The starting design was a nanobody that sat against the helices of a MarR-family DNA-binding transcriptional regulator from Actinomycetes. Every structure and binding effect described here was computed rather than measured, and should be read as a prediction.

Target: MGGGESRGSQLLPVLSQLVRFLRELEGPDNPSSVALSVLRLLDDDGPGRVTDLARLTRASQPGMTQLIGRLEKSGLVRRVPDPTDGRGVLVEVTQEGRELRARTYAHYAATLDQLFDRLSPEDGDAILRAVPALVRLAEAGQVGSGGEVGSQPEQLKTSP

Starting nanobody: QVQLVESGGGMVQPGGSLRLSCAASGFTFSNAIMSWVRRAPGKGPEWVSVIFENGGRIWYADSVEGRFTISRDNAKNTLYLQMNSLKPEDTALYYCARTLFLFNGLKIYWGQGTQVTVSS

Backbone model:
């Protein structure tokens, strides 16, 4: 009776394997998931402090400092003065950083498309139909773990 | 910084209509997944509708399908919810929400909400 296991018990091993697959896309020649998240945050939300980037991406502050240094050396981000704090600096994505993120996303999406080609059309369609429900599940997990409805989460730029 | 400001709530009789607006700023609106979420007194949050990037896929909760219409105007950075055939059960505080997916997590940004009250 396969239906007797809890929904969580059925999903967890599958989700764990998919997370592992996504991590394998981070080979030495591809940006890390944390790097991609940083570039996305800076592109969508504008310049931010290293400490805020670390917190928002759940990375350590020393690790984020090292990452920002590497991204800056590669021309993918730059430091700019914080207009609200005369001694502070913000990190800003460059055009090259935006383009790298876009190319990497397209490459990863194409890799997933190749995996869909190995599925039956029925299985592929079932997965795609589930995407909106998966979004809602992810959102419910976020509200339960740290956000209340109507609460503004911390943003990239720290208020004075 | 990300800001979401709802408006358009109010009191209305059953069967009436209201249109909610959410003015958005501080992020690339056209790329955002946007939602309307409501919280009735004594109840938890309920996702009412979701609209994906660039007006892509749209989802409605069963309780509102056929009565509510979500839309977005990317030129004005504004999200809308047209609510028709309102029922007392639709009484709630309605929030505009933006969901940002990252490779290693997600973030939800909320407005402060606009009250909708449906009573005779």
């Amino acid at each position: 009776m396969g239906g007797g296991e809890s929904r969580g018990s059925q999903l967890l091993p599958v989700l764990s394997q998919l997370v592992r697959f996504l991590r394998e896309l981070e080979g030495p020649d591809n940006p890390s998931s944390v790097a991609l998240s940083v570039l996305r945050l800076l592109d969508d939300d504008g310049p931010g402090r290293v400490t805020d980037l670390a917190r928002l991406t759940r990375a350590s502050q020393p690790g984020m400092t090292q990452l920002i240094g590497r991204l800056e050396k590669s021309g993918l981000v730059r430091r700019v003065p914080d207009p609200t704090d005369g001694r502070g600096v913000l990190v800003e994505v460059t055009q090259e950083g935006r383009e790298l993120r876009a190319r990497t996303y397209a490459h990863y999406a194409a890799t997933l498309d190749q995996l869909f080609d190995r599925l039956s059309p029925e299985d592929g369609d079932a997965i795609l139909r589930a995407v909106p429900a998966l979004v809602r599940l992810a959102e419910a997990g976020q509200v339960g773990s740290g956000g209340e409805v109507g609460s503004q989460p911390e943003q990239l730029k720290t208020s004075p | 910084q990300v800001q979401l400001v709802e408006s358009g709530g109010g009191m209305v009789q059953p069967g009436g209509s209201l249109r909610l607006s959410c003015a958005a700023s501080g992020f690339t609106f056209s790329n955002a997944i946007m939602s309307w979420v409501r919280r009735a007194p004594g109840k938890g949050p309920e996702w009412v509708s979701v609209i994906f990037e660039n007006g892509g896929r749209i989802w409605y909760a069963d309780s509102v399908e056929g009565r509510f219409t979500i839309s977005r105007d990317n030129a004005k950075n504004t999200l809308y919810l047209q609510m028709n055939s309102l029922k007392p059960e639709d009484t709630a505080l309605y929030y505009c929400a933006r969901t940002l997916f990252l490779f290693n997590g997600l973030k939800i940004y909320w407005g402060q909400g606009t009250q909708v009250t449906v009573s005779s």

Numbering is sequential along each chain, with no antibody scheme. CDR3 supplied most of the interface. Its L100, L102 and F103 lay along the target's S33 to L41 stretch, while F101, L106 and I108 met the helix running through V135 to Q142. The binder's R98 paired with target D44 and D45, and its T99 and W47 hydrogen-bonded to target E139. CDR1 reached target D44, and CDR2 rested near target P132 and R136.

The first mutant, R98M, sharply reduced predicted binding. This CDR3 arginine had formed salt bridges with target D44 and D45, which neutral methionine cannot do. The mutant could not be placed reliably, suggesting that the charge pairing anchored the loop.

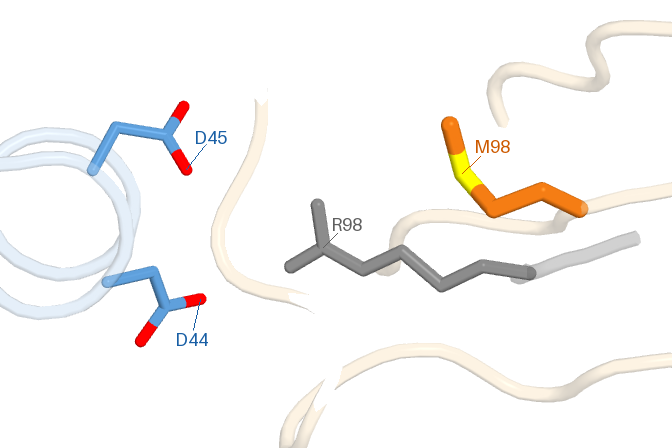
R98M is shown beside target D44 and D45, with the old side chain in gray, the new one in orange and target residues in blue. These views use one predicted model apiece and draw its polar contacts as dashes; the discussion ignores those that don't recur across predictions.

G26N, in CDR1, left computed binding essentially unchanged. Glycine had only grazed target D44 and D45, and asparagine remained at the fringe of D45 without forming a firm interaction.

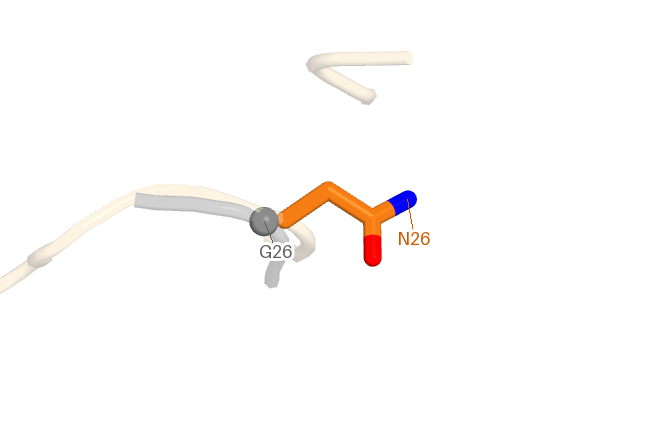
G26N is shown with no target residue near enough to draw.

With F103R, the nanobody was far less likely to bind, by the model. The CDR3 phenylalanine had nestled against target S33, L36 and Y108, with its backbone hydrogen-bonded to S37. Arginine gave no dependable pose, perhaps because a long, charged side chain suited this partly nonpolar site poorly.

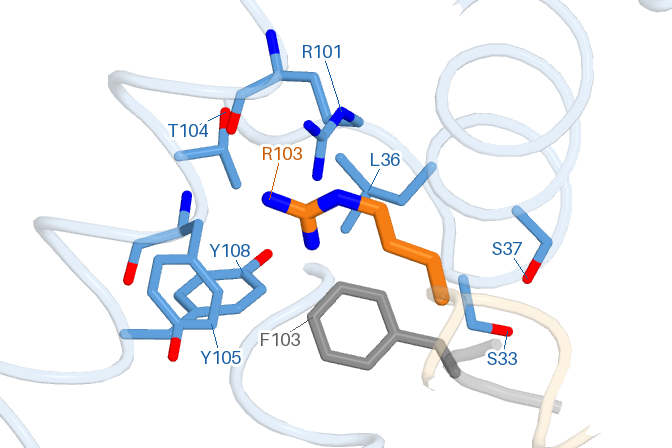
F103R is overlaid on the earlier pose, among target S33, L36, S37, Y105 and Y108.

The CDR3 replacement L106S was expected to hurt binding. Leucine had rested against target A138 and Q142, and with serine the binding mode became uncertain. The small polar side chain probably left that helix surface uncovered.

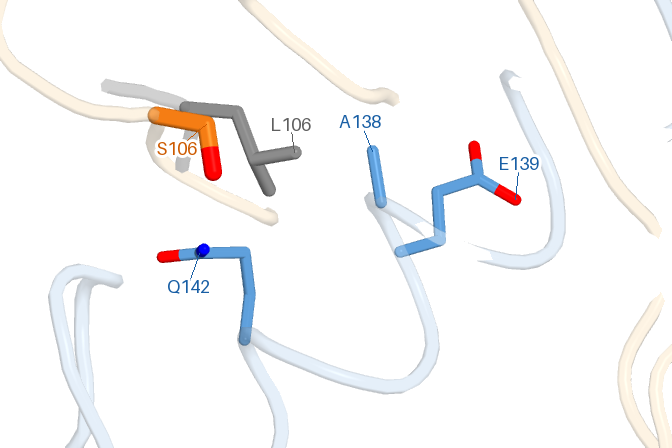
L106S appears beside target A138, E139 and Q142.

T28K improved predicted binding and became the running best. The CDR1 threonine had offered only a hydrogen bond between its backbone and that of target D44. Lysine kept this bond, lay along D43 and D44, and added a salt bridge to D43, while binder N31 gained a hydrogen bond to D44. A long, positive side chain appeared to complement this acidic patch.

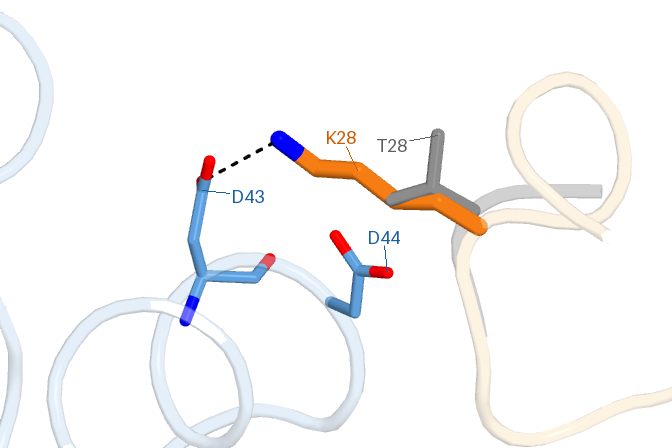
T28K is shown with target D43 and D44.

F27W and N31D were made together in CDR1, and computed binding fell steeply. Tryptophan pressed against target D44, which phenylalanine had only brushed, and position 31 traded its hydrogen bond to D44 for a salt bridge to target R40. However, binder K28 lost its hold on D44, and binder R98 lost its bridge to D45 and came near the like-charged R40. Those disruptions probably outweighed the gains, though neither replacement was tested alone.

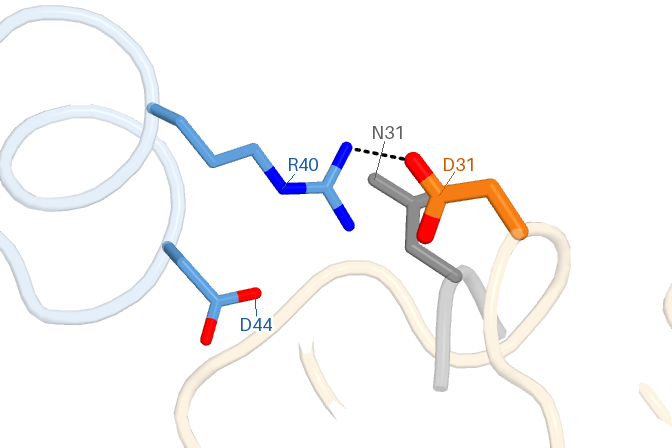
N31D is shown with target R40 and D44.

In CDR2, F52W made no appreciable difference to predicted binding. Both rings lay against target P132 and V135, so the larger one seemed to find no additional useful surface.

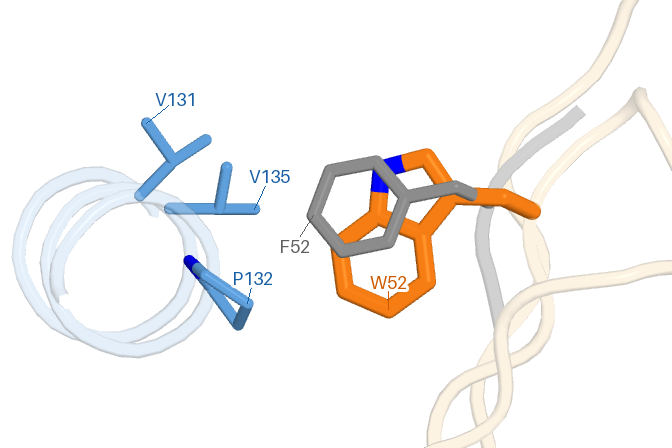
F52W appears beside target V131, P132 and V135.

The next mutant combined F52L with K107R, and computed binding went up, so both entered the running best. Leucine touched target V131 and P132, where phenylalanine had touched P132 and V135. Binder I33 now met V135, and binder R57 reached target L128 and formed a salt bridge with D125. In CDR3, arginine kept lysine's contact with target L56, but lost the hydrogen bond to its backbone and sat near the positive target R55. The smaller leucine may have let its neighbors settle closer, but the two contributions could not be separated.

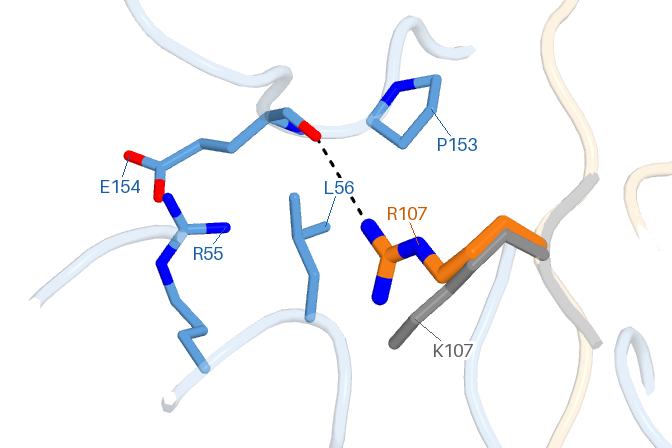
K107R is shown with target R55, L56, P153 and E154.

L100R reduced predicted binding. This CDR3 leucine had leaned on target R40, whereas arginine contacted L41 and formed a salt bridge with D45. Meanwhile, binder L102 lost its contact with R40, binder N104 its backbone hydrogen bond to S37, and binder R57 its bridge to D125. The new charge pair apparently did not repay the disturbance around it.

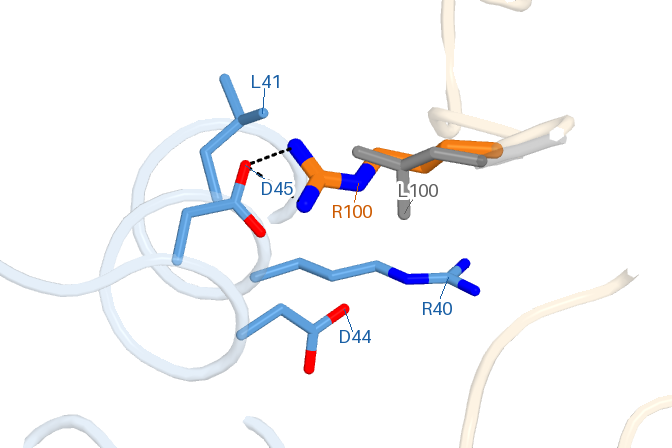
L100R appears among target R40, L41, D44 and D45.

Together, T99K and L102V in CDR3 were expected to hurt binding severely. Threonine had hydrogen-bonded to target E139, and leucine had fitted against S37, R40 and L41. The model found no convincing placement for the mutant. Lysine may have been too long despite its complementary charge, or valine too short, or both.

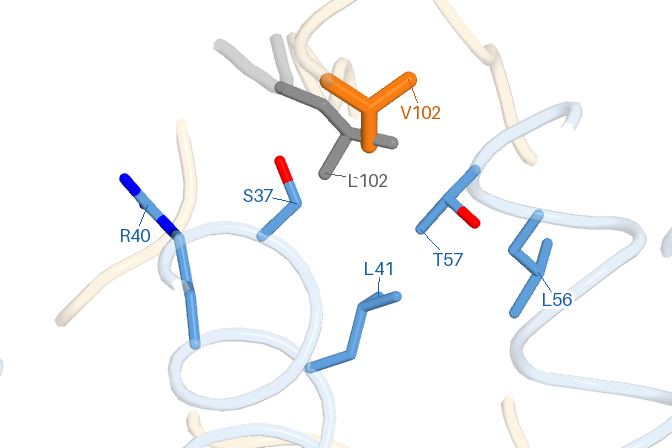
L102V is shown with target S37, R40, L41, L56 and T57.

L106H made the nanobody much less likely to bind, by the model. Histidine retained leucine's contacts with target A138 and Q142 and added hydrogen bonds to both. Elsewhere, contacts with the target's C-terminal region were rearranged, with both gains and losses. The contacts did not explain so large a drop, although histidine and serine both pointed to a preference for a nonpolar residue here.

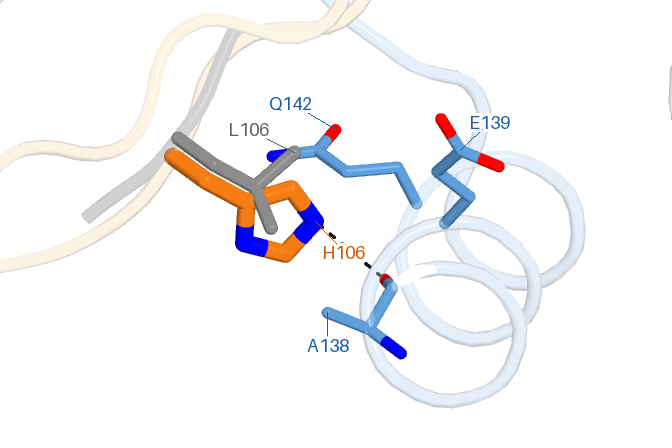
L106H appears beside target A138, E139 and Q142.

With L52S, computed binding went down. Serine kept neither of leucine's contacts with target V131 and P132, and binder I33, W47 and R57 lost interactions with target V135, R136 and D125, respectively. This CDR2 position seemed to need hydrophobic bulk, which leucine and both aromatic residues had supplied.

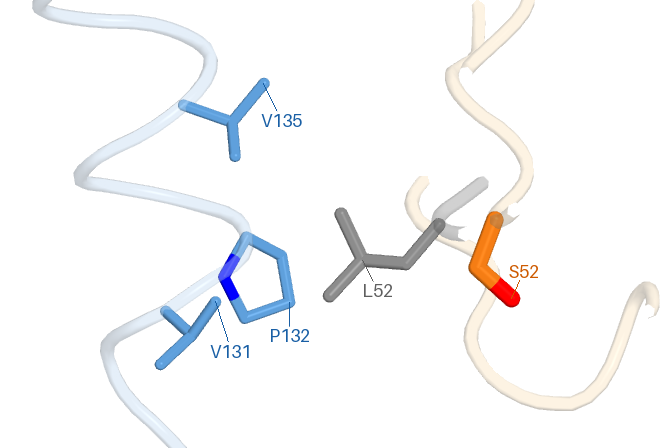
L52S is shown with target V131, P132 and V135.

G56D, also in CDR2, was expected to help binding and was carried into the running best. Neither glycine nor aspartate made a lasting contact with the target, and the binder's framework residues V2 and P45 lost contacts with target Q155 and V149. These changes did not account for the improvement.

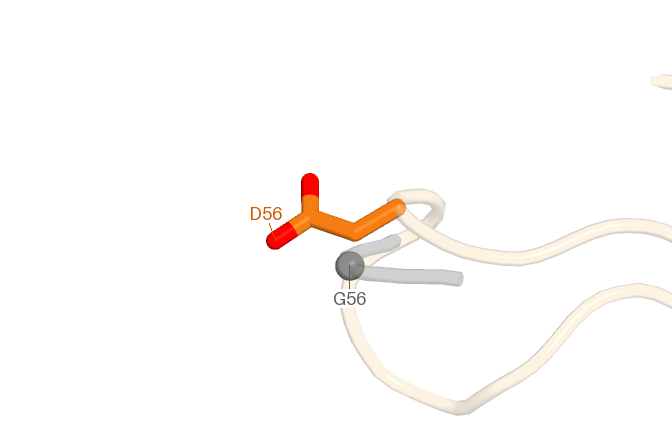
G56D is shown with no target residue close enough to include.

Pairing V50L in CDR2 with L100R in CDR3 greatly reduced predicted binding. Leucine extended valine's contact with target R136 to P132 and V135, while arginine again bridged to target D45 and gave up the contact with R40. The nanobody shifted, separating its W47 from target V143 and its L52 from P132. L100R had already been unfavorable alone. Extra bulk at position 50 may have added crowding, but that was not isolated.

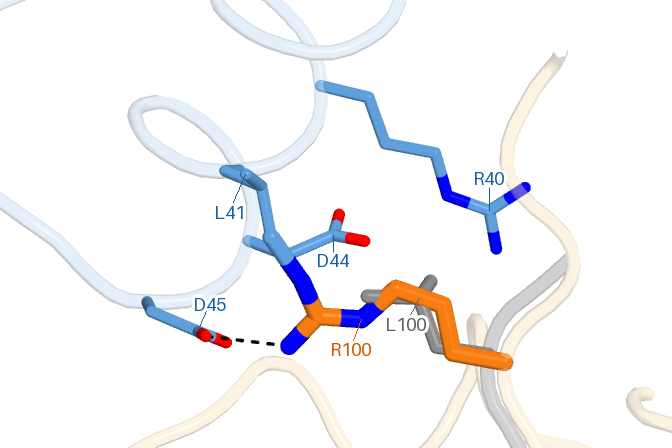
L100R is shown beside target R40, L41, D44 and D45.

After A32S in CDR1, computed binding held about level. Neither residue engaged the target consistently, and a contact gained between binder I108 and target Q142 brought no clear benefit. The running best kept alanine.

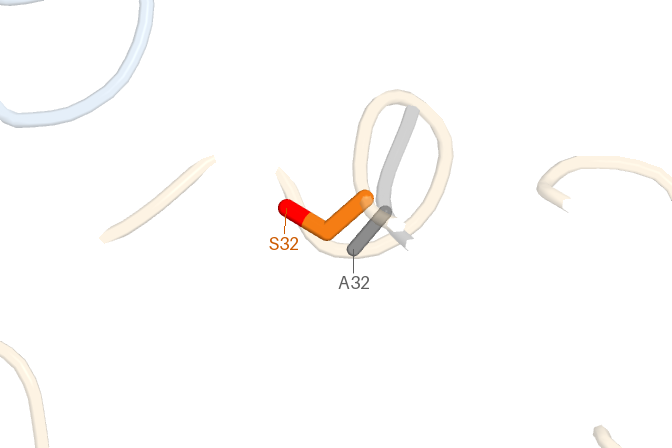
A32S appears with no target residue near enough to draw.

The CDR2 replacement I58T left predicted binding much as it was and was not retained. Both side chains only skimmed target P132, which probably explained the tolerance for a polar residue. Neighboring binder R57 picked up a contact with target R129, to little effect.

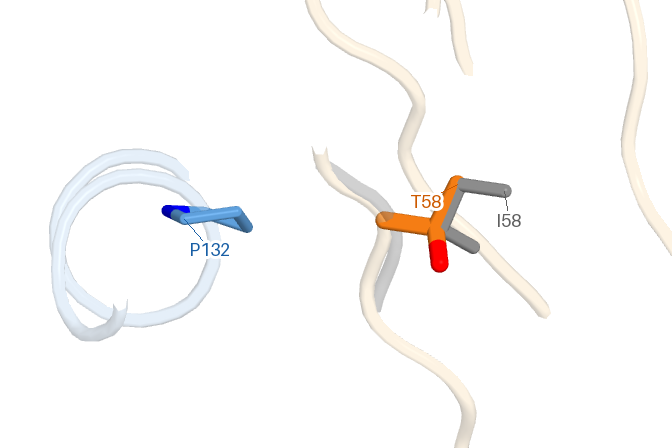
I58T is shown beside target P132.

With F103S, the nanobody was about as likely to bind as the running best, by the model, and phenylalanine stayed. Serine gave up the ring's contacts with target L36, Y105 and Y108, but kept the backbone hydrogen bond to S37 and added hydrogen bonds to S37 and the backbone of S33. Binder N104 lost its own bond to S37. The new polar contacts may have offset the lost ring, suggesting that F103R had suffered more from arginine's length or charge than from the absence of phenylalanine.

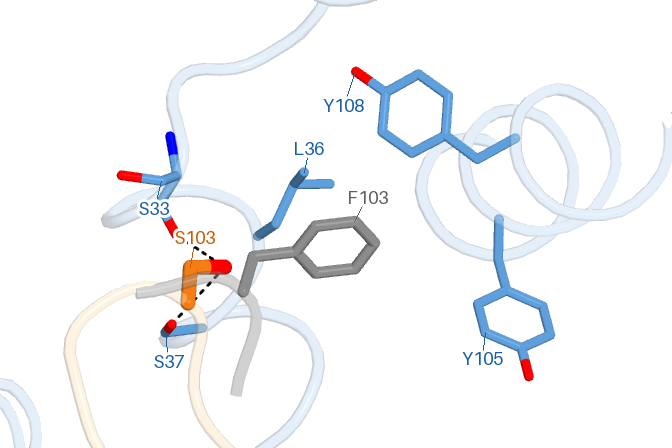
F103S appears among target S33, L36, S37, Y105 and Y108.

R107I sent computed binding far down. The CDR3 arginine had lain against target L56, and with isoleucine no trustworthy pose emerged. That contact alone hardly explained the loss, but lysine and arginine had both been accommodated, so the position may have needed length, flexibility or positive charge.

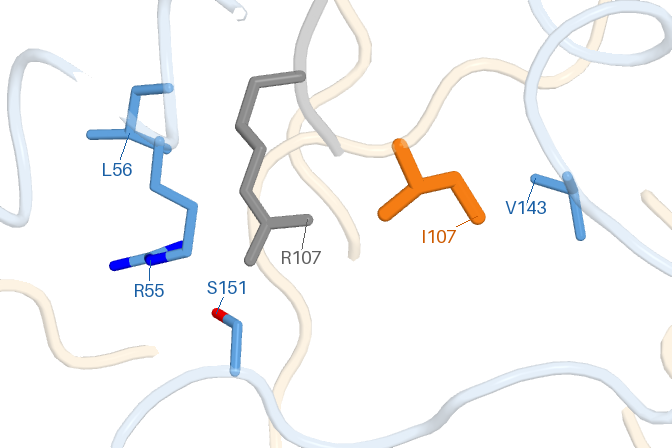
R107I is overlaid on the earlier pose, with target R55, L56, V143 and S151.

The best design overall carried T28K, F52L, G56D and K107R. Its predicted binding was greatly improved over the start, and its interface was modeled with confidence.

Final nanobody: QVQLVESGGGMVQPGGSLRLSCAASGFKFSNAIMSWVRRAPGKGPEWVSVILENGDRIWYADSVEGRFTISRDNAKNTLYLQMNSLKPEDTALYYCARTLFLFNGLRIYWGQGTQVTVSS

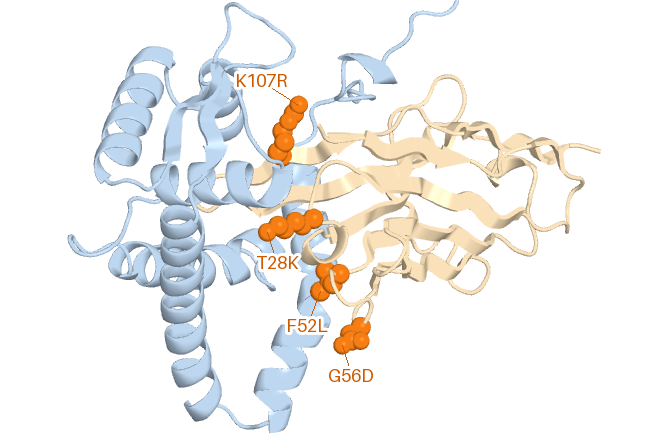
The final complex shows the target in pale blue and the binder in pale orange, with side chains that differ from the start as orange spheres.

Against this target, the predictions favored positive side chains at binder positions 28 and 98, facing the target's acidic D43 to D45 patch. They also favored a largely nonpolar CDR3, with leucine at 100 against target R40 and L41 and leucine at 106 against A138 and Q142. Binder T99 and L102, changed only as a pair, were best left in place. Position 52 called for a hydrophobic side chain near target P132, position 103 accepted phenylalanine or serine, and position 107 suited lysine or arginine. Aspartate was preferred to glycine at 56 for no evident reason, while the replacements at 26, 32 and 58 mattered little.

The predictions argued against removing the charge at 98, placing arginine at 100 or 103, putting polar residues at 52 or 106, or using isoleucine at 107, and against combining F27W with N31D. An added salt bridge was favored where it preserved the neighboring contacts, as at 28, and disfavored where it came at their expense, as at 100.